# Mutational analysis of a minibinder against MraZ

The target was the bacterial transcriptional regulator MraZ.

Target sequence: MEGETAWHIDLMGSYSHKVDAKGRLALPSQFRKVLPTDLVVTVDMKDQALRVFDQEDFNRWVDKFFVDRFGKYDSSSSQHEALKRKLKSRSMPVTIDSAGRIGLSKAQREKVGIDADVVIVGNTGYFEIWDAASFEQADDEIDLASFMQ

Starting minibinder sequence: SIVEFYKDFLKELESIDTPQSNKYAEGLRSLLEDFIEAIEEGDEDAIKFSLKDMEDFKQDIEDYFEEAQ

Modelled complex:
């Protein structure tokens, strides 16, 4: 049990897709088979992409931010309160609908530059939703073979 | 046609009339409406993606009924 069960979500692959005119995005069927119905969508720390968590992994992600930077969350710190408020207020609960779609708020899409074309990317603890052009640029900047030299 | 194929599948699904089959019917109906709209607008990318959404959703439905047997 030690150290191996931190995250519920553990997904892989990348999938091209389109956000519809109502801001809805169909999730890959492989993701839907293992995801709970209720999720949390937030903007990543660099405003580059959306991250989607289940509730427990979202809570863990917020807690880890404070632990990694400060050792713990300090409820008497106005800075810590403001940071948590910022992380929570940019986050939205969503439900996977009967057609396997989630709604992405206009504010969140604008923050990361999503118009219509996206790439959905698996990860540990969450999955990501990128504007397709932004993903291509970011992905091209990383070469695993070169990094390992 | 692709539309008539999915209308027929939807009709069969509706005839089962269980809580779960009705939820699947609601979802598939929504996807089919999106597909029809994409065709009417002539949006080739929307047609491609909505067709893939319907194919993936149909597979989920088929997997469900196979497991229920």
């Amino acid at each position: 049990m030690e150290g191996e069960t931190a995250w519920h979500i553990d997904l892989m692959g990348s999938y091209s897709h389109k956000v519809d005119a109502k801001g809805r995005l169909a999730l890959p069927s492989q993701f839907r088979k293992v995801l709970p119905t209720d999720l949390v969508v937030t903007v990543d720390m660099k405003d580059q992409a959306l991250r989607v968590f289940d509730q427990e992994d979202f809570n863990r992600w917020v807690d880890k931010f404070f632990v990694d930077r400060f050792g713990k969350y300090d409820s008497s710190s106005s800075q810590h309160e403001a940071l948590k408020r910022k992380l929570k207020s940019r986050s939205m609960p969503v439900t996977i609908d009967s057609a396997g779609r989630i709604g992405l708020s206009k504010a969140q899409r604008e923050k990361v530059g999503i118009d219509a074309d996206v790439v959905i990317v698996g990860n540990t603890g969450y999955f990501e939703i990128w504007d397709a052009a932004s993903f291509e640029q970011a992905d091209d900047e990383i070469d695993l073979a070169s990094f390992m030299q | 046609s692709i539309v008539e194929f999915y209308k027929d599948f939807l009709k069969e699904l509706e005839s089962i009339d269980t809580p779960q089959s009705n939820k699947y019917a609601e979802g598939l109906r929504s996807l089919l409406e999106d597909f029809i709209e994409a065709i009417e607008e002539g949006d080739e990318d929307a047609i491609k993606f909505s067709l893939k959404d319907m194919e993936d959703f149909k597979q989920d439905i088929e997997d469900y009924f196979e497991e229920a047997q």

All structures and outcomes below were computed, and none was measured experimentally.

## 1. Design S30A/D34E/F49Y

The S30A/D34E/F49Y variant was predicted to bind more weakly than the starting design. In the binder's second helix, Ser30 had hydrogen-bonded to target Arg101, and Asp34 had formed salt bridges with target Arg24 and Arg101. Phe49, in the third helix, had rested against target Ser16, His17 and Lys18. The variant could not be placed reliably, and no single mutation could be blamed.

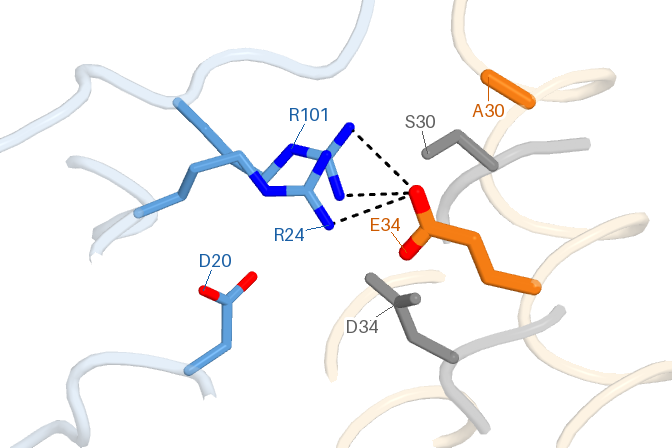
D34E and S30A near target Asp20, Arg24 and Arg101, with old side chains in gray, new ones in orange and target residues in blue. Each close-up shows one of several predicted models, with close polar atoms joined by dashes; the text goes by what most predictions agree on, which may be fewer bonds.

## 2. Design G27A

Variant G27A gave a computed loss in affinity. Binder Gly27, in helix 2, had only grazed target Ser98 and Ala99. Even a methyl group may have crowded this close approach, although there was no dependable model of the complex to confirm it.

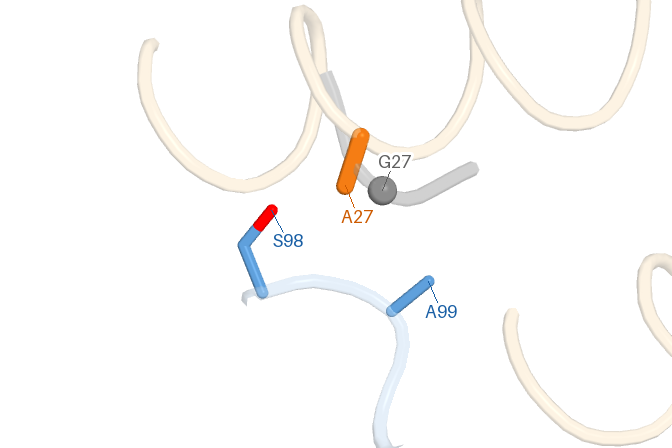
G27A beside target Ser98 and Ala99.

## 3. Design E26T/L31A/F49Y

Introduced into the starting binder, E26T/L31A/F49Y compromised the predicted affinity. In helix 2, Glu26 had lightly touched target Ser98 and Leu31 had packed against target Ala99. Alanine would offer less nonpolar surface there, while tyrosine added a hydroxyl at position 49. The binding mode became uncertain, and the starting design was kept.

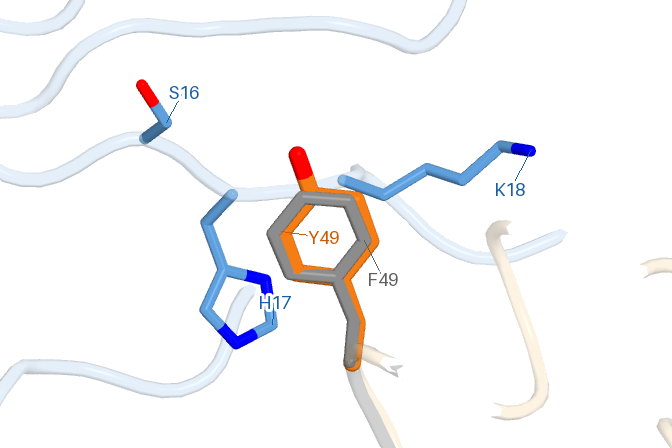
F49Y near target Ser16, His17 and Lys18, with the variant superposed on the earlier pose.

## 4. Design F49D/D53W

The F49D/D53W variant was expected to bind more strongly than the starting design. In helix 3, Asp49 gave up the phenylalanine's contacts with target Ser16 and His17 but stayed against Lys18, now with a salt bridge. Binder position 53 exchanged a hydrogen bond to target His17 for tryptophan packing against Ala26, and the binder's Gly27 backbone gained a hydrogen bond to target Ser98. Charge pairing and a larger nonpolar surface may both have helped, and both mutations were carried forward.

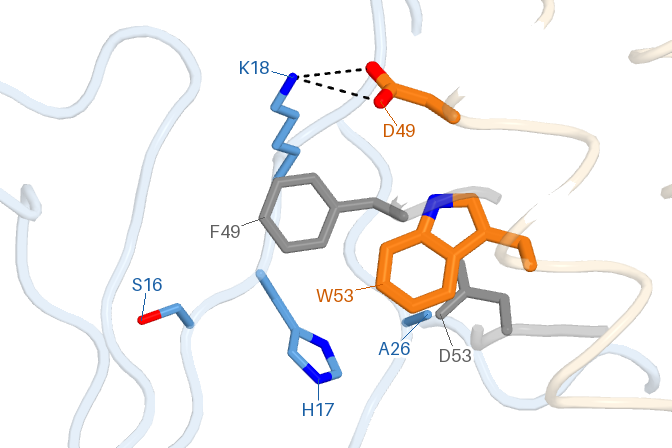
D53W and F49D with target Ser16, His17, Lys18 and Ala26.

## 5. Design K23R

Variant K23R gave a predicted gain in affinity. Lysine and arginine at this helix 2 position both made only marginal contact with target Ser98, so the contacts did not explain the gain. F49D/D53W with K23R became the best design so far.

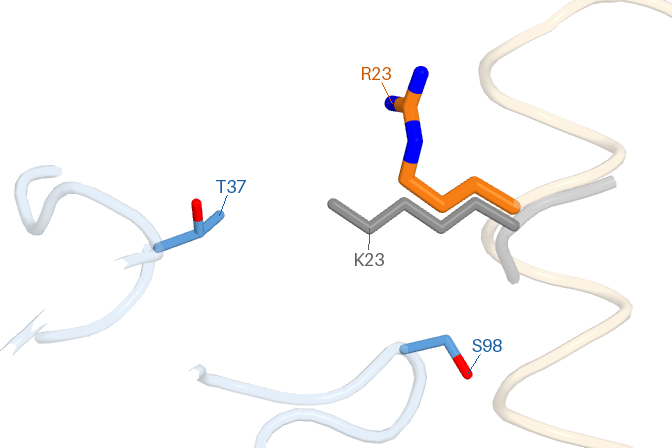
K23R with target Thr37 and Ser98.

## 6. Design R23I/D34L

Introducing R23I/D34L severely compromised the modelled affinity. Binder Arg23 had hardly reached the target, whereas Asp34 had paired with target Arg24 and Arg101. Leucine cannot form those salt bridges, making it the likelier cause, but the mutations were not separated and no reliable complex emerged.

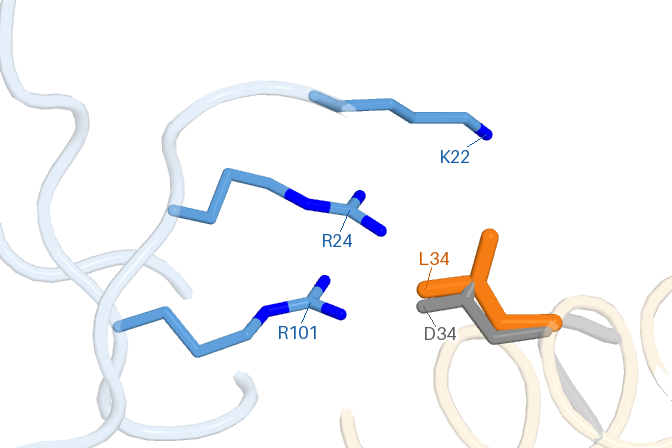
D34L near target Lys22, Arg24 and Arg101, with the variant superposed on the earlier pose.

## 7. Design E26S

The E26S variant was predicted to bind more weakly than the best design so far. Binder Glu26 had packed against target Ser98, and serine replaced that packing with a hydrogen bond to the same residue. The new bond apparently did not make up for losing the longer, charged side chain.

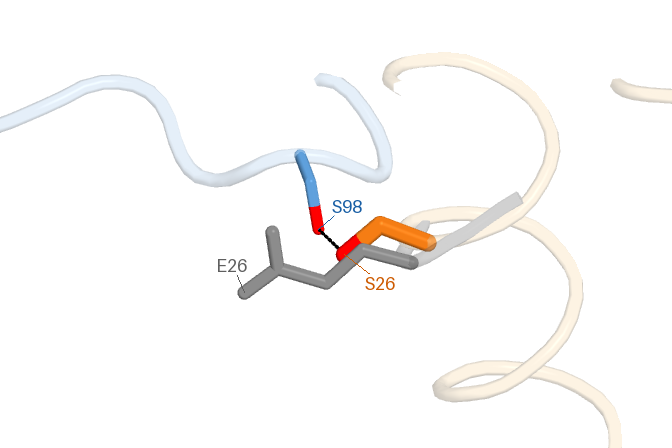
E26S beside target Ser98.

## 8. Design E26H/F57W/D60E

Variant E26H/F57W/D60E showed essentially no change in computed affinity and was not adopted. Each position kept its partner: His26 lay against target Ser98, and in helix 3, Trp57 packed against target Ala99 while Glu60 retained the salt bridge to target Arg32. The hydrogen bond from the binder's Gly27 backbone was lost. A neutral total could have concealed opposing effects.

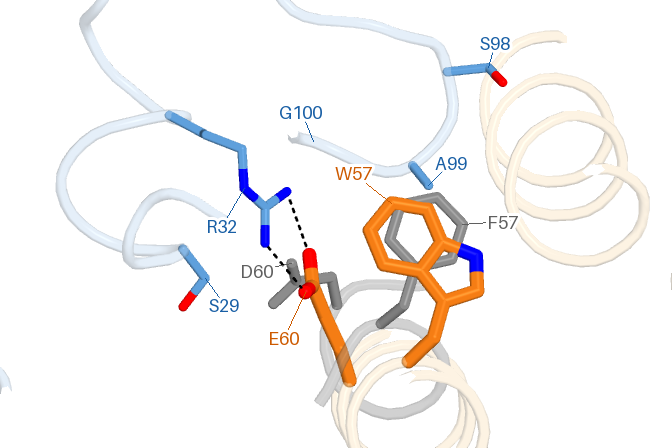
F57W and D60E with target Ser29, Arg32, Ser98, Ala99 and Gly100.

## 9. Design R23N/F57M/D60F

With R23N/F57M/D60F, the predicted affinity fell sharply, and the binder had no well-defined position on the target. Phenylalanine at 60 removed the charge that had paired with target Arg32, methionine replaced the aromatic ring against target Ala99, and the previously favorable Arg23 was gone. Any of these could have contributed.

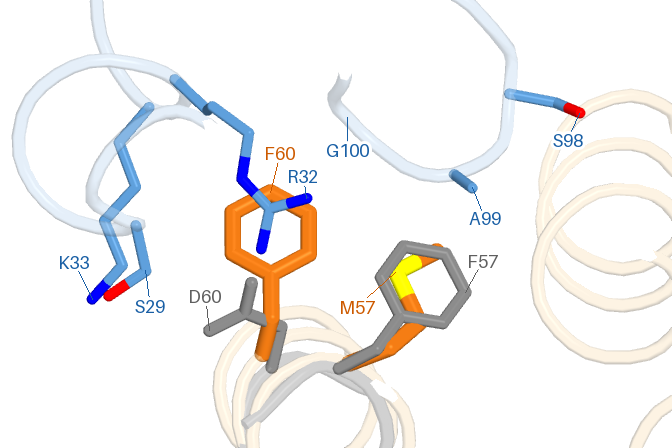
F57M and D60F with target Ser29, Arg32, Lys33 and Ser98 to Gly100.

## 10. Design F57W

F57W alone was expected to bind more weakly than the best design so far. Binder Phe57 had packed against target Ala99, and tryptophan also reached Arg32 and Gly100, but the hydrogen bond between binder Gly27 and target Ser98 disappeared. The larger ring may have disturbed the fit despite its wider contact. By inference, E26H, D60E or both had offset this cost in design 8.

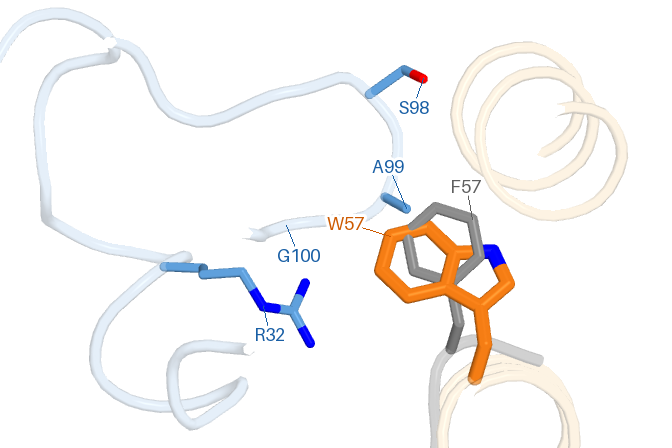
F57W with target Arg32, Ser98, Ala99 and Gly100.

## 11. Design E26N

Variant E26N produced a modelled loss in affinity. Where the binder's glutamate had lain against target Ser98, asparagine scarcely reached it. As with serine, a shorter, neutral side chain seemed to suit this position less well.

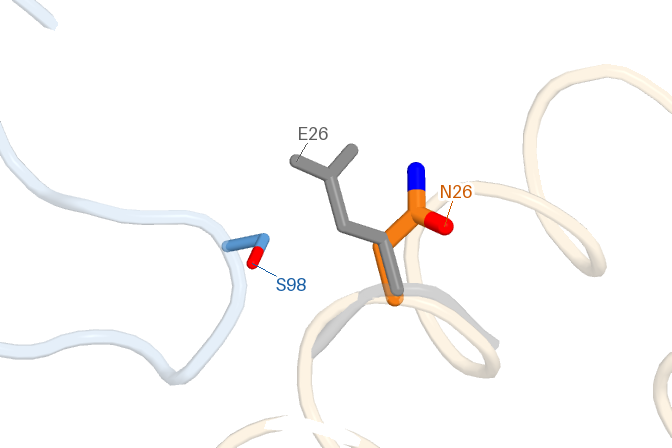
E26N beside target Ser98.

## 12. Design D49N

Introduced into the binder, D49N roughly conserved the predicted affinity. Asparagine still packed against target Lys18 but lost the salt bridge, suggesting that this charge pair had contributed little to the gain in design 4. Asp49 was retained.

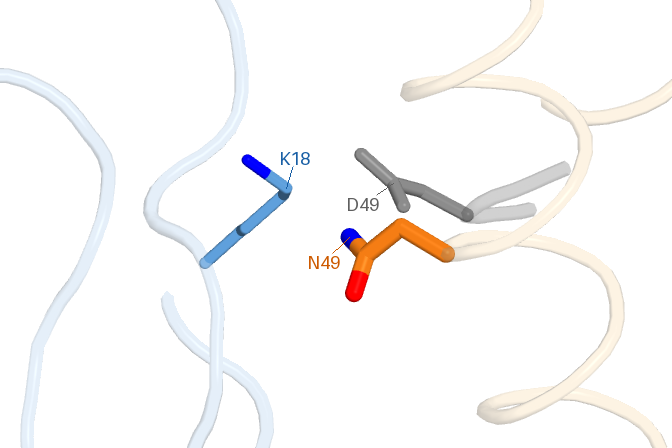
D49N beside target Lys18.

## 13. Design G27R/D34E/E37D

The G27R/D34E/E37D variant was predicted to bind far more weakly than the best design so far. Arginine added bulk where the binder's Gly27 backbone had bonded to target Ser98. The other helix 2 mutations kept their charge but altered their reach, at 34 toward target Arg24 and Arg101 and at 37 toward its salt-bridge partner, target Lys22. Crowding at 27 would agree with G27A, but the modelled complex was too uncertain to show it.

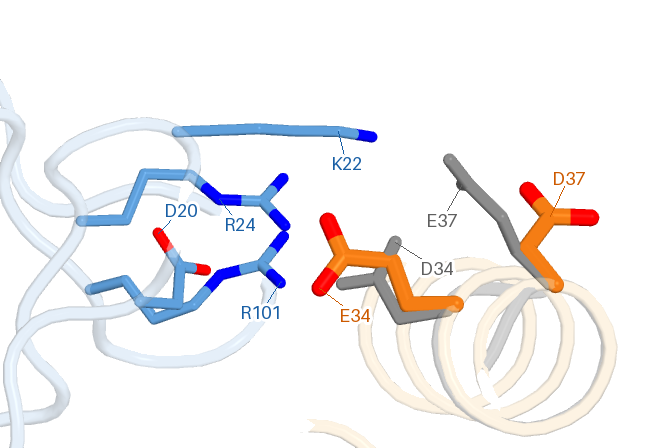
D34E and E37D near target Asp20, Lys22, Arg24 and Arg101, with the variant superposed on the earlier pose.

## 14. Design L31F/D60E

Variant L31F/D60E gave a large computed loss in affinity, with no trustworthy bound structure. Binder Leu31 had fitted against target Ala99 and Arg101, where a rigid ring may have been too large. Since Glu60 had preserved the salt bridge to target Arg32 in design 8, suspicion fell mainly on L31F, though it was not tested alone.

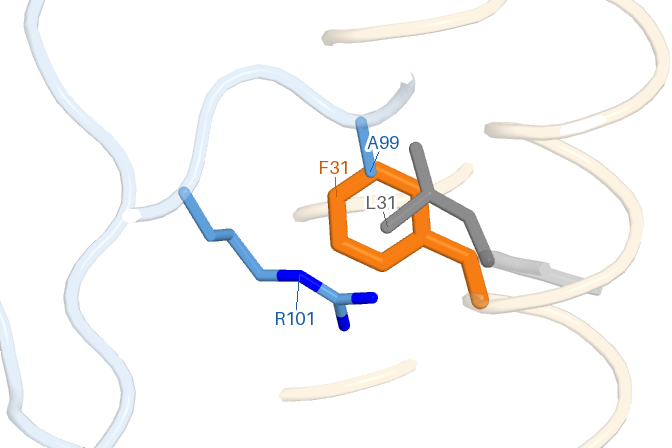
L31F with target Ala99 and Arg101.

## 15. Design E26K/E37D

Introducing E26K/E37D lowered the predicted affinity. Binder Lys26 still packed against target Ser98, with the charge reversed, while the shorter Asp37 lost the salt bridge to target Lys22 and found no stable partner. Either change could have accounted for the loss.

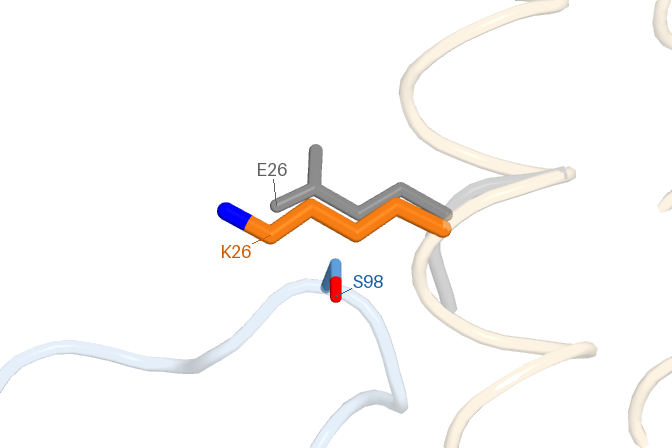
E26K beside target Ser98.

## 16. Design E37Q/F57L/D60N

The E37Q/F57L/D60N variant was expected to bind much more weakly than the best design so far. Neutral amides replaced the acids that had paired with target Lys22 and Arg32, and leucine replaced the ring against target Ala99. Reduced charge complementarity and poorer packing were both plausible causes, but the new contacts could not be established.

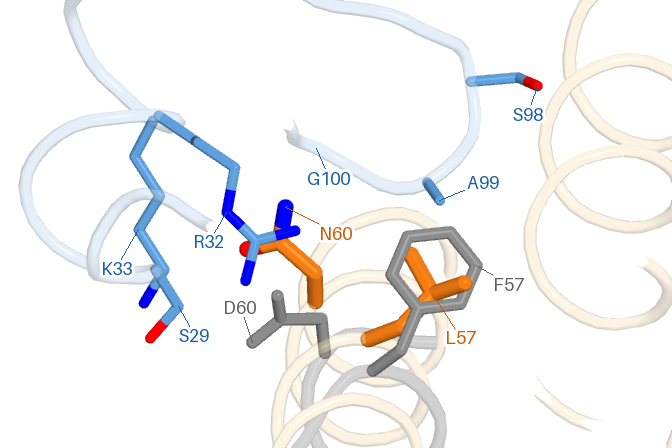
F57L and D60N with target Ser29, Arg32, Lys33 and Ser98 to Gly100.

## 17. Design E37M/F57M/D60L

Variant E37M/F57M/D60L showed a large loss in modelled affinity and no convincing binding mode. Nonpolar side chains could not reproduce the salt bridges to target Lys22 and Arg32. As in designs 9 and 16, the binder lost its ring at 57 and its acid at 60 together, so their separate importance remained unknown.

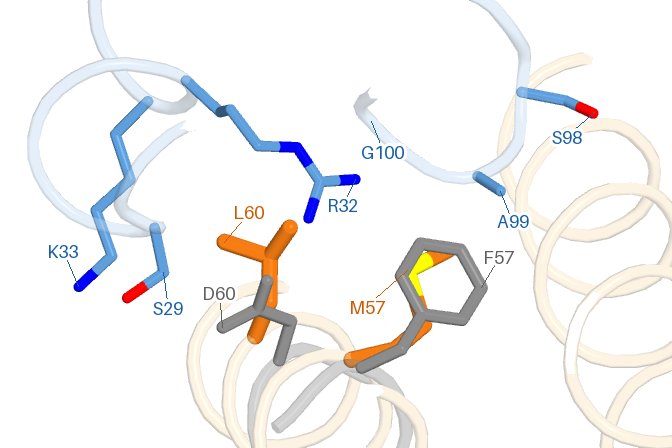
F57M and D60L with target Ser29, Arg32, Lys33 and Ser98 to Gly100.

## 18. Design D34E

On its own, D34E compromised the predicted affinity. Like aspartate, glutamate bridged to target Arg24 and Arg101 and sat near the like-charged target Asp20. Binder Glu37, however, lost its salt bridge to target Lys22, which hinted that the extra methylene group was accommodated at a neighbor's expense.

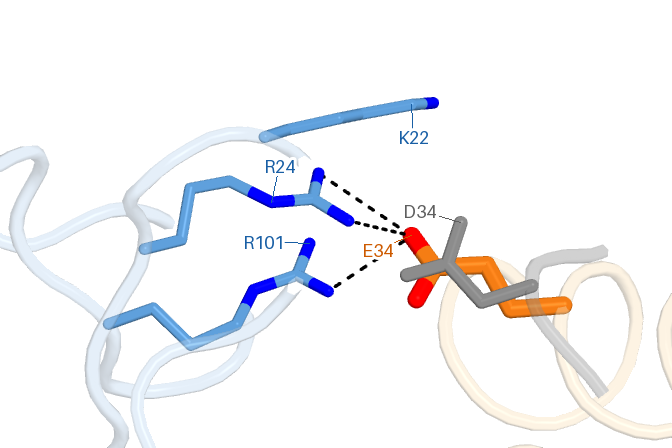
D34E with target Lys22, Arg24 and Arg101.

## 19. Design S30D/D34E/D60E

The S30D/D34E/D60E variant was predicted to bind far more strongly than the best design so far, and was adopted. Binder Asp30 hydrogen-bonded to target Ser98, whereas serine had bonded to Arg101. Glu34 kept its salt bridges to target Arg24 and Arg101 and was no longer close to Asp20, and Glu60 still paired with target Arg32.

Elsewhere, binder Trp53 gained a hydrogen bond to target Asp20, and binder Asp49 gained one to the backbone of target Ala21, despite approaching the like charge of Asp20. The binder's Gly27 hydrogen bond and its salt bridges to target Lys18 and Lys22 were lost. These changes suggested that the binder had settled into a shifted position. Because D34E alone had been unfavorable, the gain presumably depended on S30D, D60E or the combination.

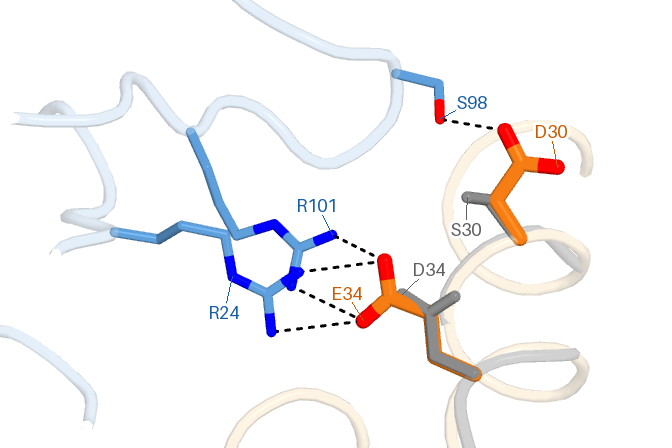
D34E and S30D near target Arg24, Ser98 and Arg101, with the old binder superposed on the new pose.

## The best design and what the predictions favored

Design 19 was the best overall, with predicted binding far stronger than at the start. It carried K23R/S30D/D34E/F49D/D53W/D60E, and its interface was modelled with confidence.

Final sequence: SIVEFYKDFLKELESIDTPQSNRYAEGLRDLLEEFIEAIEEGDEDAIKDSLKWMEDFKQEIEDYFEEAQ

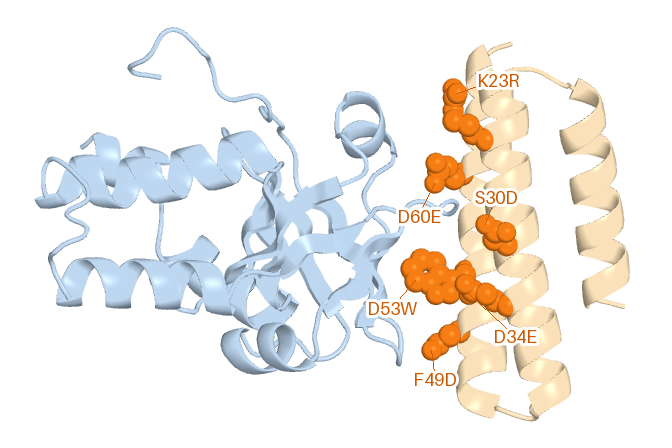
The final complex, with the target in pale blue, the binder in pale orange and side chains that differ from the start as orange spheres.

The predictions favored acidic side chains facing the target's arginines, at binder position 34 for Arg24 and Arg101 and at 60 for Arg32. Glutamate served at both when accompanied by Asp30. The target's Ser98 and Ala99 loop was met by a hydrogen bond from binder Asp30 and by packing from Glu26, Leu31 and Phe57. Binder Trp53 supplied a broad aromatic surface against target Asp20, Arg24, Leu25, Ala26 and Arg101, as well as a hydrogen bond. Position 49 accepted either aspartate or asparagine when tested, and arginine was preferred to lysine at 23 for reasons the contacts did not reveal.

The predictions disfavored replacing Gly27, shortening Glu26 and enlarging Phe57 on its own. Designs that resized Leu31 or removed the acid at 34 or 60 also fared worse, although always alongside other mutations. The salt bridges to target Lys18 and Lys22 could be given up, provided the rest of the interface fitted well, whereas every improved design kept its acids facing the arginines, with glycine at 27, leucine at 31 and phenylalanine at 57.